User: Which surface does this nanobody cover on its target, a DUF3243 domain-containing protein from Bacilli?

Target: MGLLQNWEQWTSFLGKQVSDAKESGMPNKMIEKAAVQIGEYLAKNVDPQNEQERVLSDLWSVAEKDEKQAIASCIMKLVQNKPQH

Starting nanobody: QVQLVESGGGLVQPGGSLRLSCVDSRSFDGVSIMNWYRQAPGKERELVAALAFGGIPVYADSVKGRFTISRDNAKNTVYLQMRDLKPEDTAVYYCNLRRSDSTGLSPWGQGTQVTVSS

The predicted pose of the binder on its target:
């Protein structure tokens, strides 16, 4: 709920989740599948709470399956590699 | 010291089913990921199923559609329901929980042996 209202908090949370998954030995393919499942859930059940989420929601709404996987992959890279200083 | 206890393994024929259990002495509050791994003789331990990202089940391709991970927080138990078992599923199965406030992985339990043979 509150996590989705702030893009920086949401992406920081996702980065922690991805890091934890990698440290558990989860292959990137499995993490990507989880990210797609999260995206599908949010698209169906949650209205965008900020401009960044609105853009992602719009992209997701027109994306094909392989494009959704690409979006999810980019999000995973963004949340892991972004400096958090 | 925290210790995970796996159970439910055994000898089963191809096509059979088993349900594995993993019990932790501590509450599941604060657990970020619940994992099932397996290790066959001469092979490295591999992740086969996980509940991650707030409860999203994910599976290795080799077990997709045949295994189901679930949990019962009231019993501090994680399950792995295995169906349509194949000889290739023969391994020692381990669970491992990662806590969000932990600086490392939980210690490994002894595991539970699953043998699929005719």

Expert: It covers a mostly helical face, where target Ala21, Met26, Met30, Ala34 and Ile38 form a hydrophobic patch bordered by charged Asp20, Glu23 and Lys33. Numbering is sequential along each chain, with no antibody scheme. Every structure and effect here is predicted, and none is measured.

User: Take the best design so far as each variant's parent. What do N35W and V58L do? Binder Asn35 grazes target Ser24, and binder Val58 rests on target Met26, Met30 and Ala34.

Expert: Predicted affinity decreases sharply, and no reliable pose emerges. The larger side chains may crowd the interface, though their effects cannot be separated.

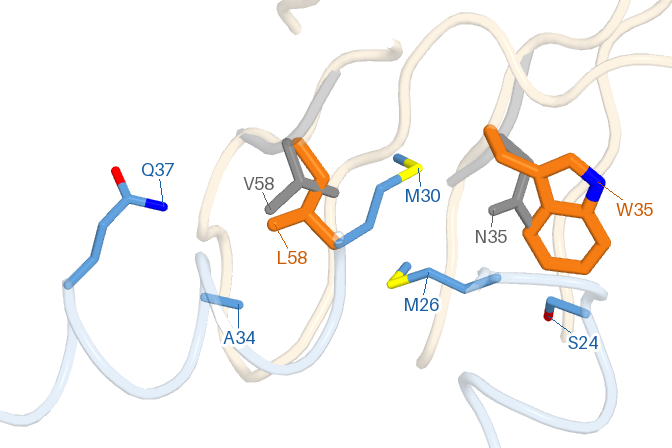
V58L and N35W overlaid on the parent's pose, with old side chains gray, new ones orange and target residues, including Ser24, Met26 and Met30, blue. Only one of the repeated predictions is pictured each time, with dashes for its possible hydrogen bonds; some don't hold up in repeat predictions, and the text doesn't count them.

User: What about I33S with P57L? Binder Ile33 lies against target Asp20 and Ala21, while the backbone of binder Pro57 hydrogen-bonds to target Gln37.

Expert: The pair is computed to be strongly unfavorable, leaving the binder's placement uncertain. Lost hydrophobic packing or a loop loosened without its proline could be responsible.

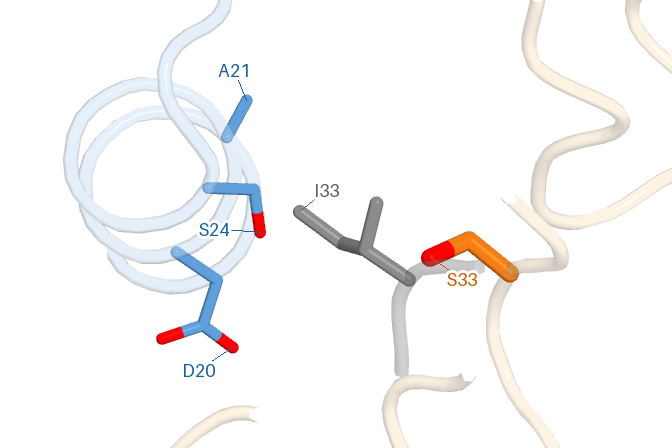
I33S beside target Asp20, Ala21 and Ser24.

User: And D101S, in CDR3, where the aspartate has no lasting target contact?

Expert: Predicted affinity is about the same. Serine finds no steady partner either, which probably explains the indifference. The mutation is not kept.

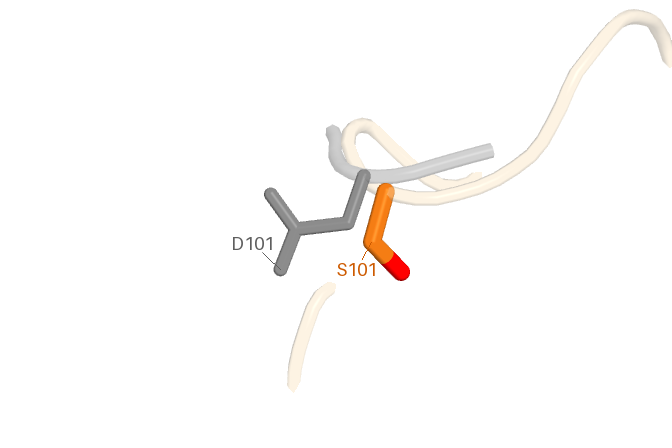
D101S, with no target residue near enough to draw.

User: A50L changes a CDR2 alanine that just brushes target Met26. What happens?

Expert: The modelled interface deteriorates severely, with no trustworthy pose. Leucine likely needs more room than this site offers.

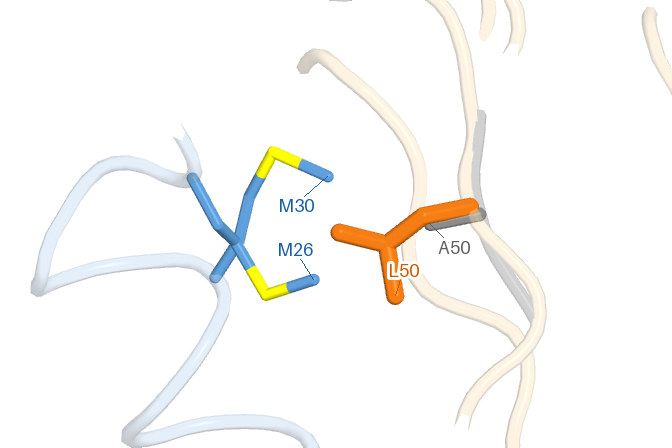
A50L overlaid on the parent's pose near target Met26 and Met30.

User: How does N35S fare, replacing the asparagine that grazes target Ser24?

Expert: It is computed to be roughly neutral, so the parent stays. Serine makes no persistent contact, suggesting that the original touch contributes little in this design.

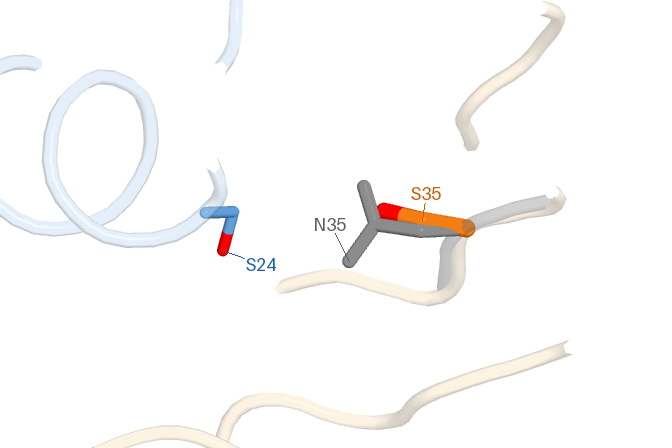
N35S near target Ser24.

User: In CDR2, Phe53 sits against target Gln17, Val18, Ala21, Ala34 and Ile38. What does F53V do?

Expert: It is predicted to weaken binding. Valine touches target Phe13, Gln17 and Ile38 but loses Val18, Ala21 and Ala34. It is probably too small to cover the hydrophobic surface as the ring does.

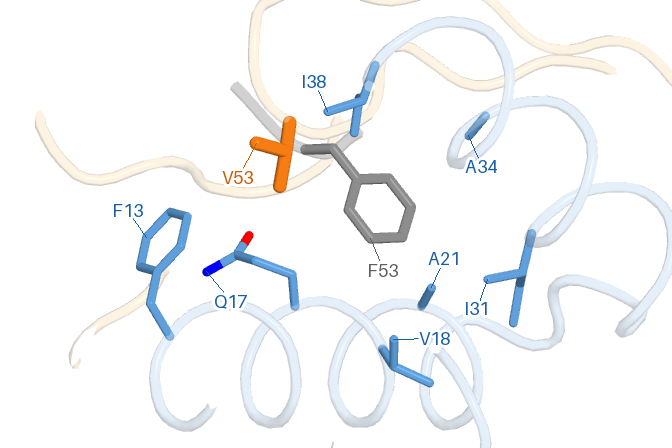
F53V among target Phe13, Gln17, Val18, Ala21, Ala34 and Ile38.

User: Consider I56V, R98G and L105F. Binder Ile56 contacts target Ala34, Gln37 and Ile38, binder Arg98 forms salt bridges with target Asp20 and Glu23, and binder Leu105 skims target Ser24.

Expert: Together they are computed to be highly unfavorable, and the pose becomes unreliable. Glycine cannot pair with the acidic residues, a plausible cause, but the other mutations may contribute.

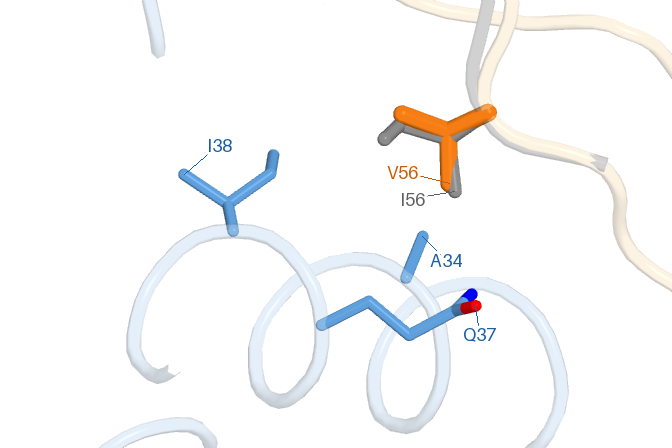
I56V overlaid on the parent's pose by target Ala34, Gln37 and Ile38.

User: What about Y59Q with R98K? Binder Tyr59 lightly touches target Met30 and Lys33, and binder Arg98 holds those salt bridges close to target Lys16.

Expert: Predicted affinity increases, and this variant becomes the parent. Binder Gln59 remains peripheral, and Lys98 keeps the salt bridges, still near the like charge. Elsewhere, binder Ser32 gains packing against target Asp20, while binder Asn35 and the Gly104 backbone gain hydrogen bonds to target Ser24 and Glu23, respectively. The slimmer lysine may let the loops settle closer, although neither mutation is isolated.

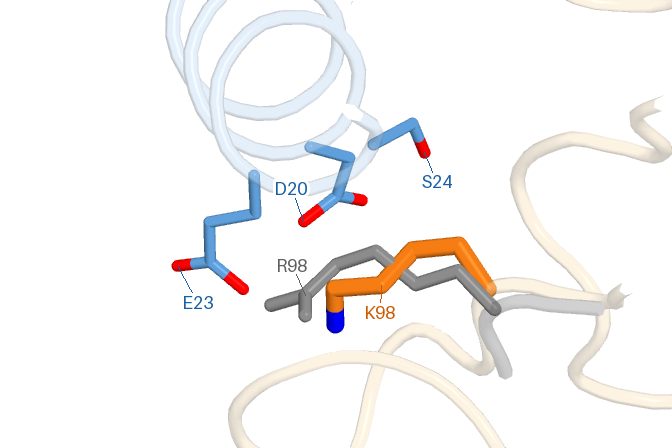
R98K beside target Asp20, Glu23 and Ser24.

User: Binder Thr103 only just reaches target Glu23. Does T103Y change anything?

Expert: The modelled interface is essentially unchanged, and the parent stays. Tyrosine touches that glutamate just as faintly, so its ring seems to go unused.

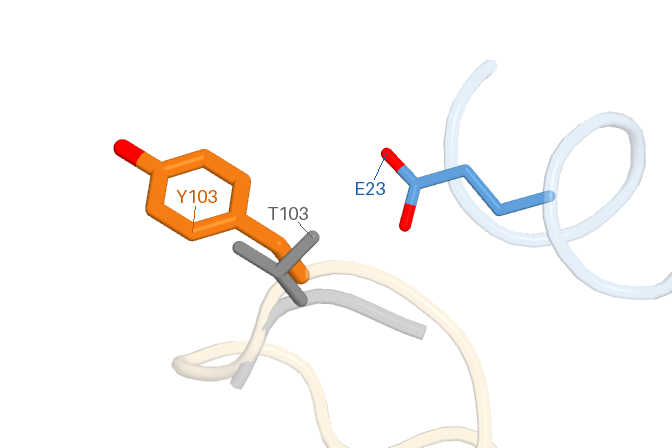
T103Y near target Glu23.

User: And P57Y with K98N, replacing the proline whose backbone bonds to target Gln37 and the lysine paired with target Asp20 and Glu23?

Expert: This variant is predicted to weaken binding. Tyrosine merely grazes target Gln37. Asparagine contacts target Asp20 and bonds to its backbone, but the salt bridges vanish, as does the backbone bond from binder Ser100 to target Lys16. Losing the positive charge is likely part of the cost.

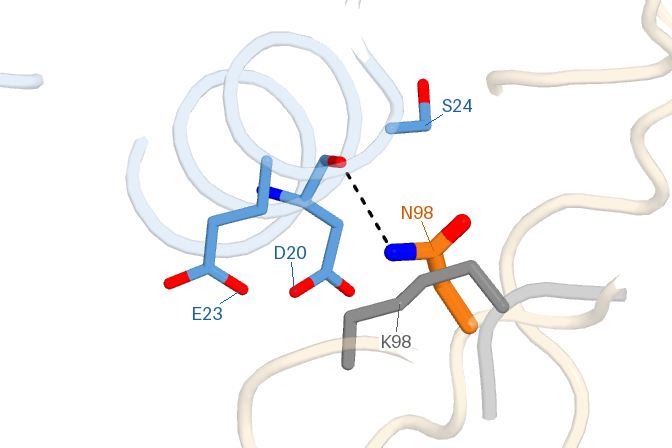
K98N with target Asp20, Glu23 and Ser24.

User: What of S32Y and F53L? Binder Ser32 hydrogen-bonds to target Gln17 and Asp20, and binder Phe53 now covers target Gln17, Val18, Ala34 and Ile38.

Expert: The modelled interface deteriorates. Tyrosine bonds to target Lys16 and Asp20, and leucine adds target Ile31 and Ala35 to the old contacts. However, binder Pro57 loses its bond to target Gln37, and binder Val58 and Lys98 lose some packing. Local gains may come at the price of shifting the binder.

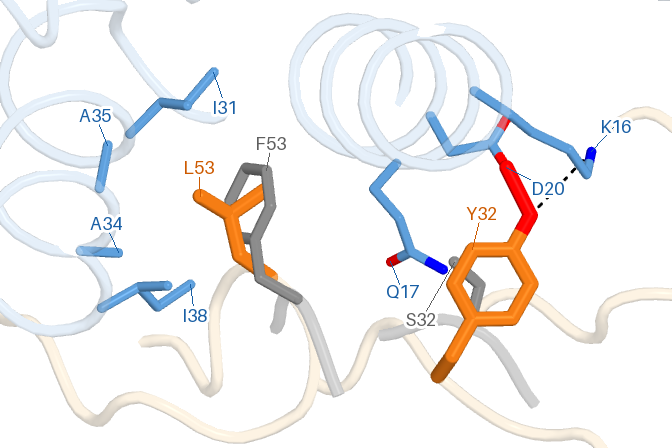
F53L and S32Y with target Lys16, Gln17, Asp20, Ile31, Ala34 and Ile38.

User: How about K98R with L105R? The lysine bridges the target's acidic pair, and the leucine now leans on target Ser24.

Expert: Predicted affinity decreases. Binder Arg98 keeps the salt bridges and Arg105 bonds to the backbone of target Glu23, but the leucine's packing and the bond from binder Gly104 disappear. Extra positive charge apparently does not make up for a poorer fit.

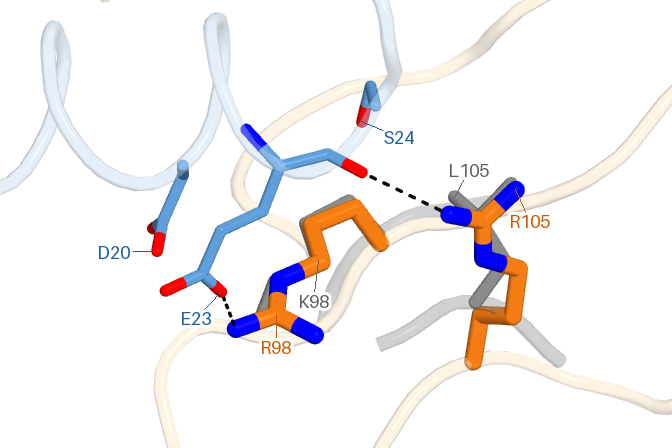
K98R and L105R near target Asp20, Glu23 and Ser24.

User: Suppose K98R comes with A52L instead, at an alanine that scarcely meets target Gln17 and Met26?

Expert: That combination is computed to be unfavorable. Leucine reaches target Met26 and Ala34, and the salt bridges persist. Yet binder Ser32 loses packing on target Asp20, binder Asn35 its bond to target Ser24, and binder Phe53 its contact with target Val18. The first two arrive with the Lys98 variant, hinting that arginine is the liability.

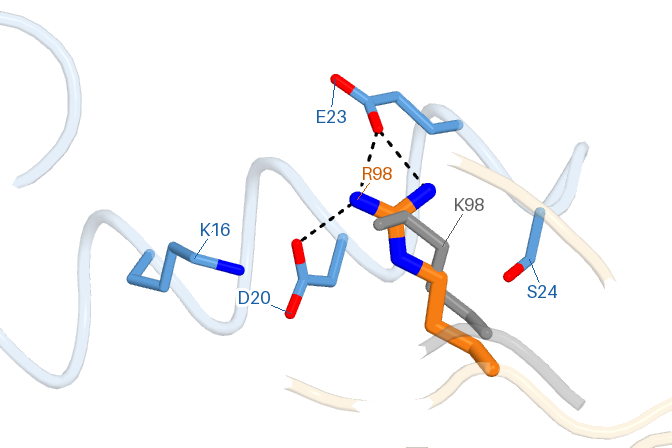
K98R among target Lys16, Asp20, Glu23 and Ser24.

User: What do I33V, G104P and L105V do? The isoleucine contacts target Asp20 and Ala21, the glycine backbone bonds to target Glu23, and the leucine contacts target Ser24.

Expert: Predicted affinity holds about level, and the parent stays. Both valines preserve the packing, with binder Val33 also reaching target Ser24, while proline loses the bond. Added contact between binder Phe53 and target Ile31 and Ala35 may compensate.

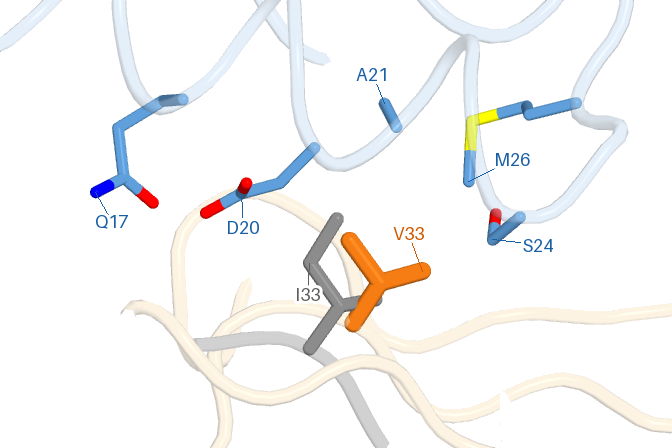
I33V near target Asp20, Ala21 and Ser24.

User: And I33T with F53W, changing that same isoleucine and the phenylalanine on target Gln17, Val18, Ala34 and Ile38?

Expert: The pair is computed to be about neutral and is not kept. Threonine retains target Ala21 and bonds to target Ser24, while binder Asn35 loses its bond there. Tryptophan extends to target Ile31 and Ala35 and bonds to the backbone of target Gln17. A larger ring seems tolerated, with no net gain in this pairing.

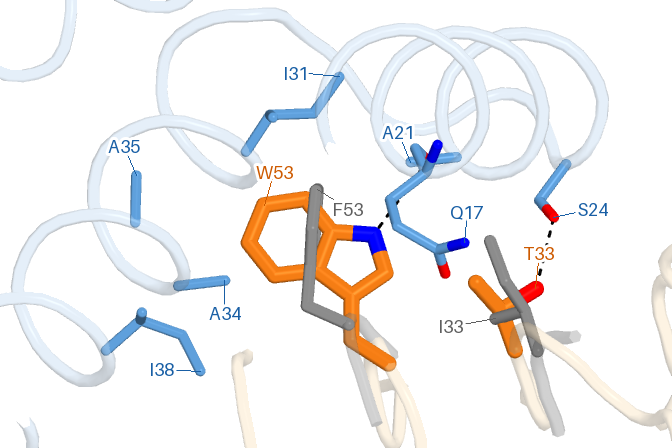
F53W and I33T with target Gln17, Ala21, Ser24, Ile31 and Ile38.

User: What about P57L, K98F and S100W? The proline and serine backbones bond to target Gln37 and Lys16, respectively, and the lysine pairs with target Asp20 and Glu23.

Expert: They are predicted to weaken binding greatly, and no dependable pose remains. Bulky aromatics probably suit this charged edge poorly, though losing the proline may also matter.

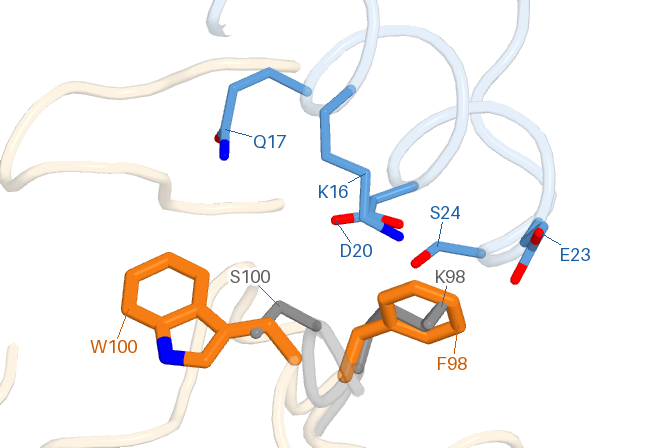
S100W and K98F overlaid on the parent's pose by target Lys16, Asp20 and Glu23.

User: How do A52F, G54N and D101S fare? The alanine grazes target Gln17 and Met26, the glycine grazes target Gln17, and the aspartate has no stable contact.

Expert: The modelled interface improves, and all three carry forward. Binder Phe52 nestles against target Ala21, Met26 and Ala34, binder Asn54 brushes target Tyr41, and binder Ser101 stays free. Binder Phe53 trades target Val18 and Ala34 for Phe13, and binder Ile56 trades target Ala34 for Tyr41. The new ring plausibly fills out the hydrophobic patch. D101S alone is neutral in the starting design, but the other two mutations are not separated.

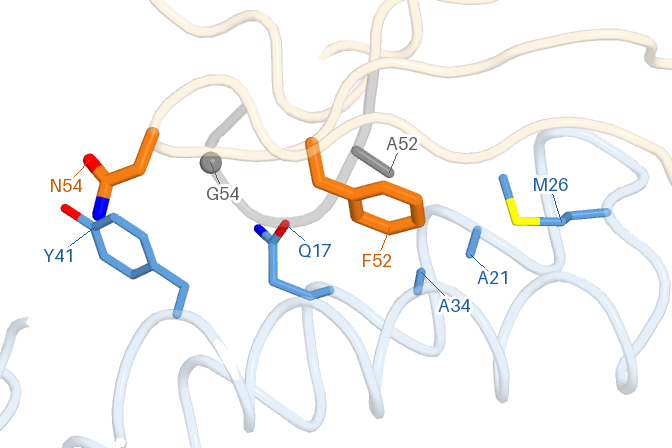
A52F and G54N with target Gln17, Ala21, Met26, Ala34 and Tyr41.

User: Binder Gly55 has no steady target partner. What does G55D do?

Expert: It is computed to be favorable, giving a new parent. Aspartate has no steady partner either, but neighboring binder Asn54 gains a hydrogen bond to target Tyr41. The effect may be indirect, through the shape of CDR2.

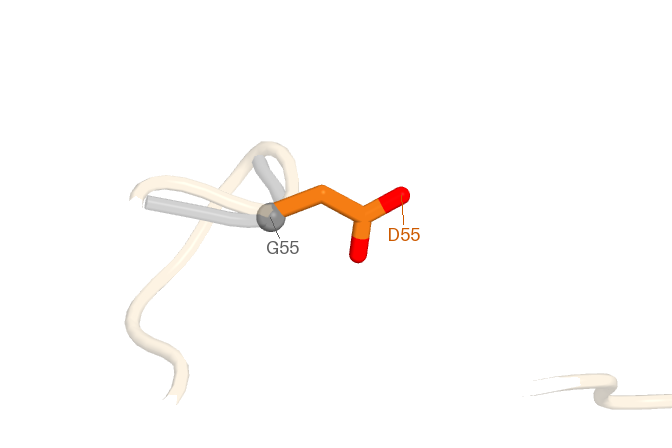
G55D, with no target residue within drawing range.

User: And S32G with V58Q? The serine bonds to target Gln17 and Asp20, and the valine lies on target Met30, Lys33 and Ala34.

Expert: Predicted affinity decreases steeply. Glycine loses the serine's hydrogen bonds. Glutamine keeps the valine's contacts and bonds to target Gln37, and binder Ser100 gains a bond to target Asp20, but binder Gln59 loses its backbone bond to target Lys33. The lost bonds, a polar group on hydrophobic surface, or both could explain it.

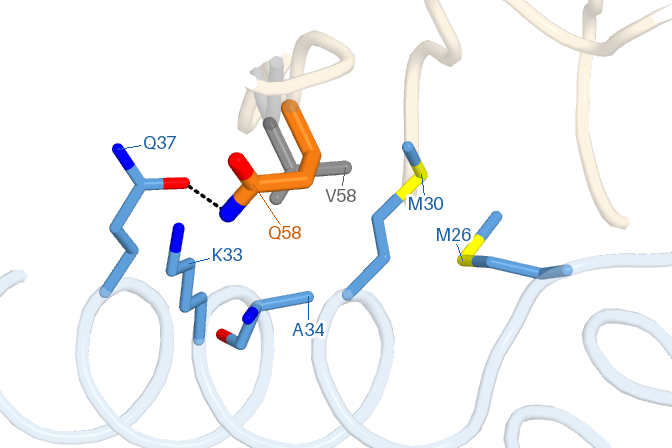
V58Q among target Met30, Lys33, Ala34 and Gln37.

User: Which design is best overall?

Expert: The one carrying A52F, G54N, G55D, Y59Q, R98K and D101S. Its predicted affinity increases greatly over the start, and its interface is modelled with confidence.

Final nanobody: QVQLVESGGGLVQPGGSLRLSCVDSRSFDGVSIMNWYRQAPGKERELVAALFFNDIPVQADSVKGRFTISRDNAKNTVYLQMRDLKPEDTAVYYCNLKRSSSTGLSPWGQGTQVTVSS

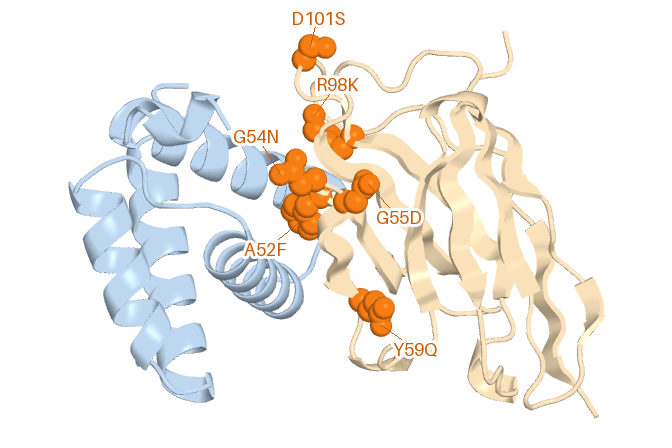
The final complex, with the target pale blue, the binder pale orange and side chains that differ from the start as orange spheres.

User: What does this target want from a binder?

Expert: The predictions favor a hydrophobic center supplied largely by CDR2: binder Phe52 on target Ala21, Met26 and Ala34, a large aromatic at binder position 53 by target Trp10, Phe13 and Ile38, and binder Ile56, Val58 and framework Leu47 alongside. Binder Asp55 appears to support this loop indirectly.

Around that center, they favor complementary charges, with binder Lys98 at target Asp20 and Glu23 and binder Asp61 at target Lys33. Hydrogen bonds complete the rim, from binder Ser32 to target Gln17 and Asp20, binder Asn35 and Tyr37 to target Ser24, and the binder Pro57 backbone to target Gln37. Binder positions 101 and 103 tolerate the mutations tried.

The clearest things to avoid in the binder are leucine's bulk at position 50 and a side chain as small as valine at 53. Removing the charge at 98 or replacing Ser32, Pro57 or Val58 is also predicted to weaken binding, though that evidence comes only from combined mutations.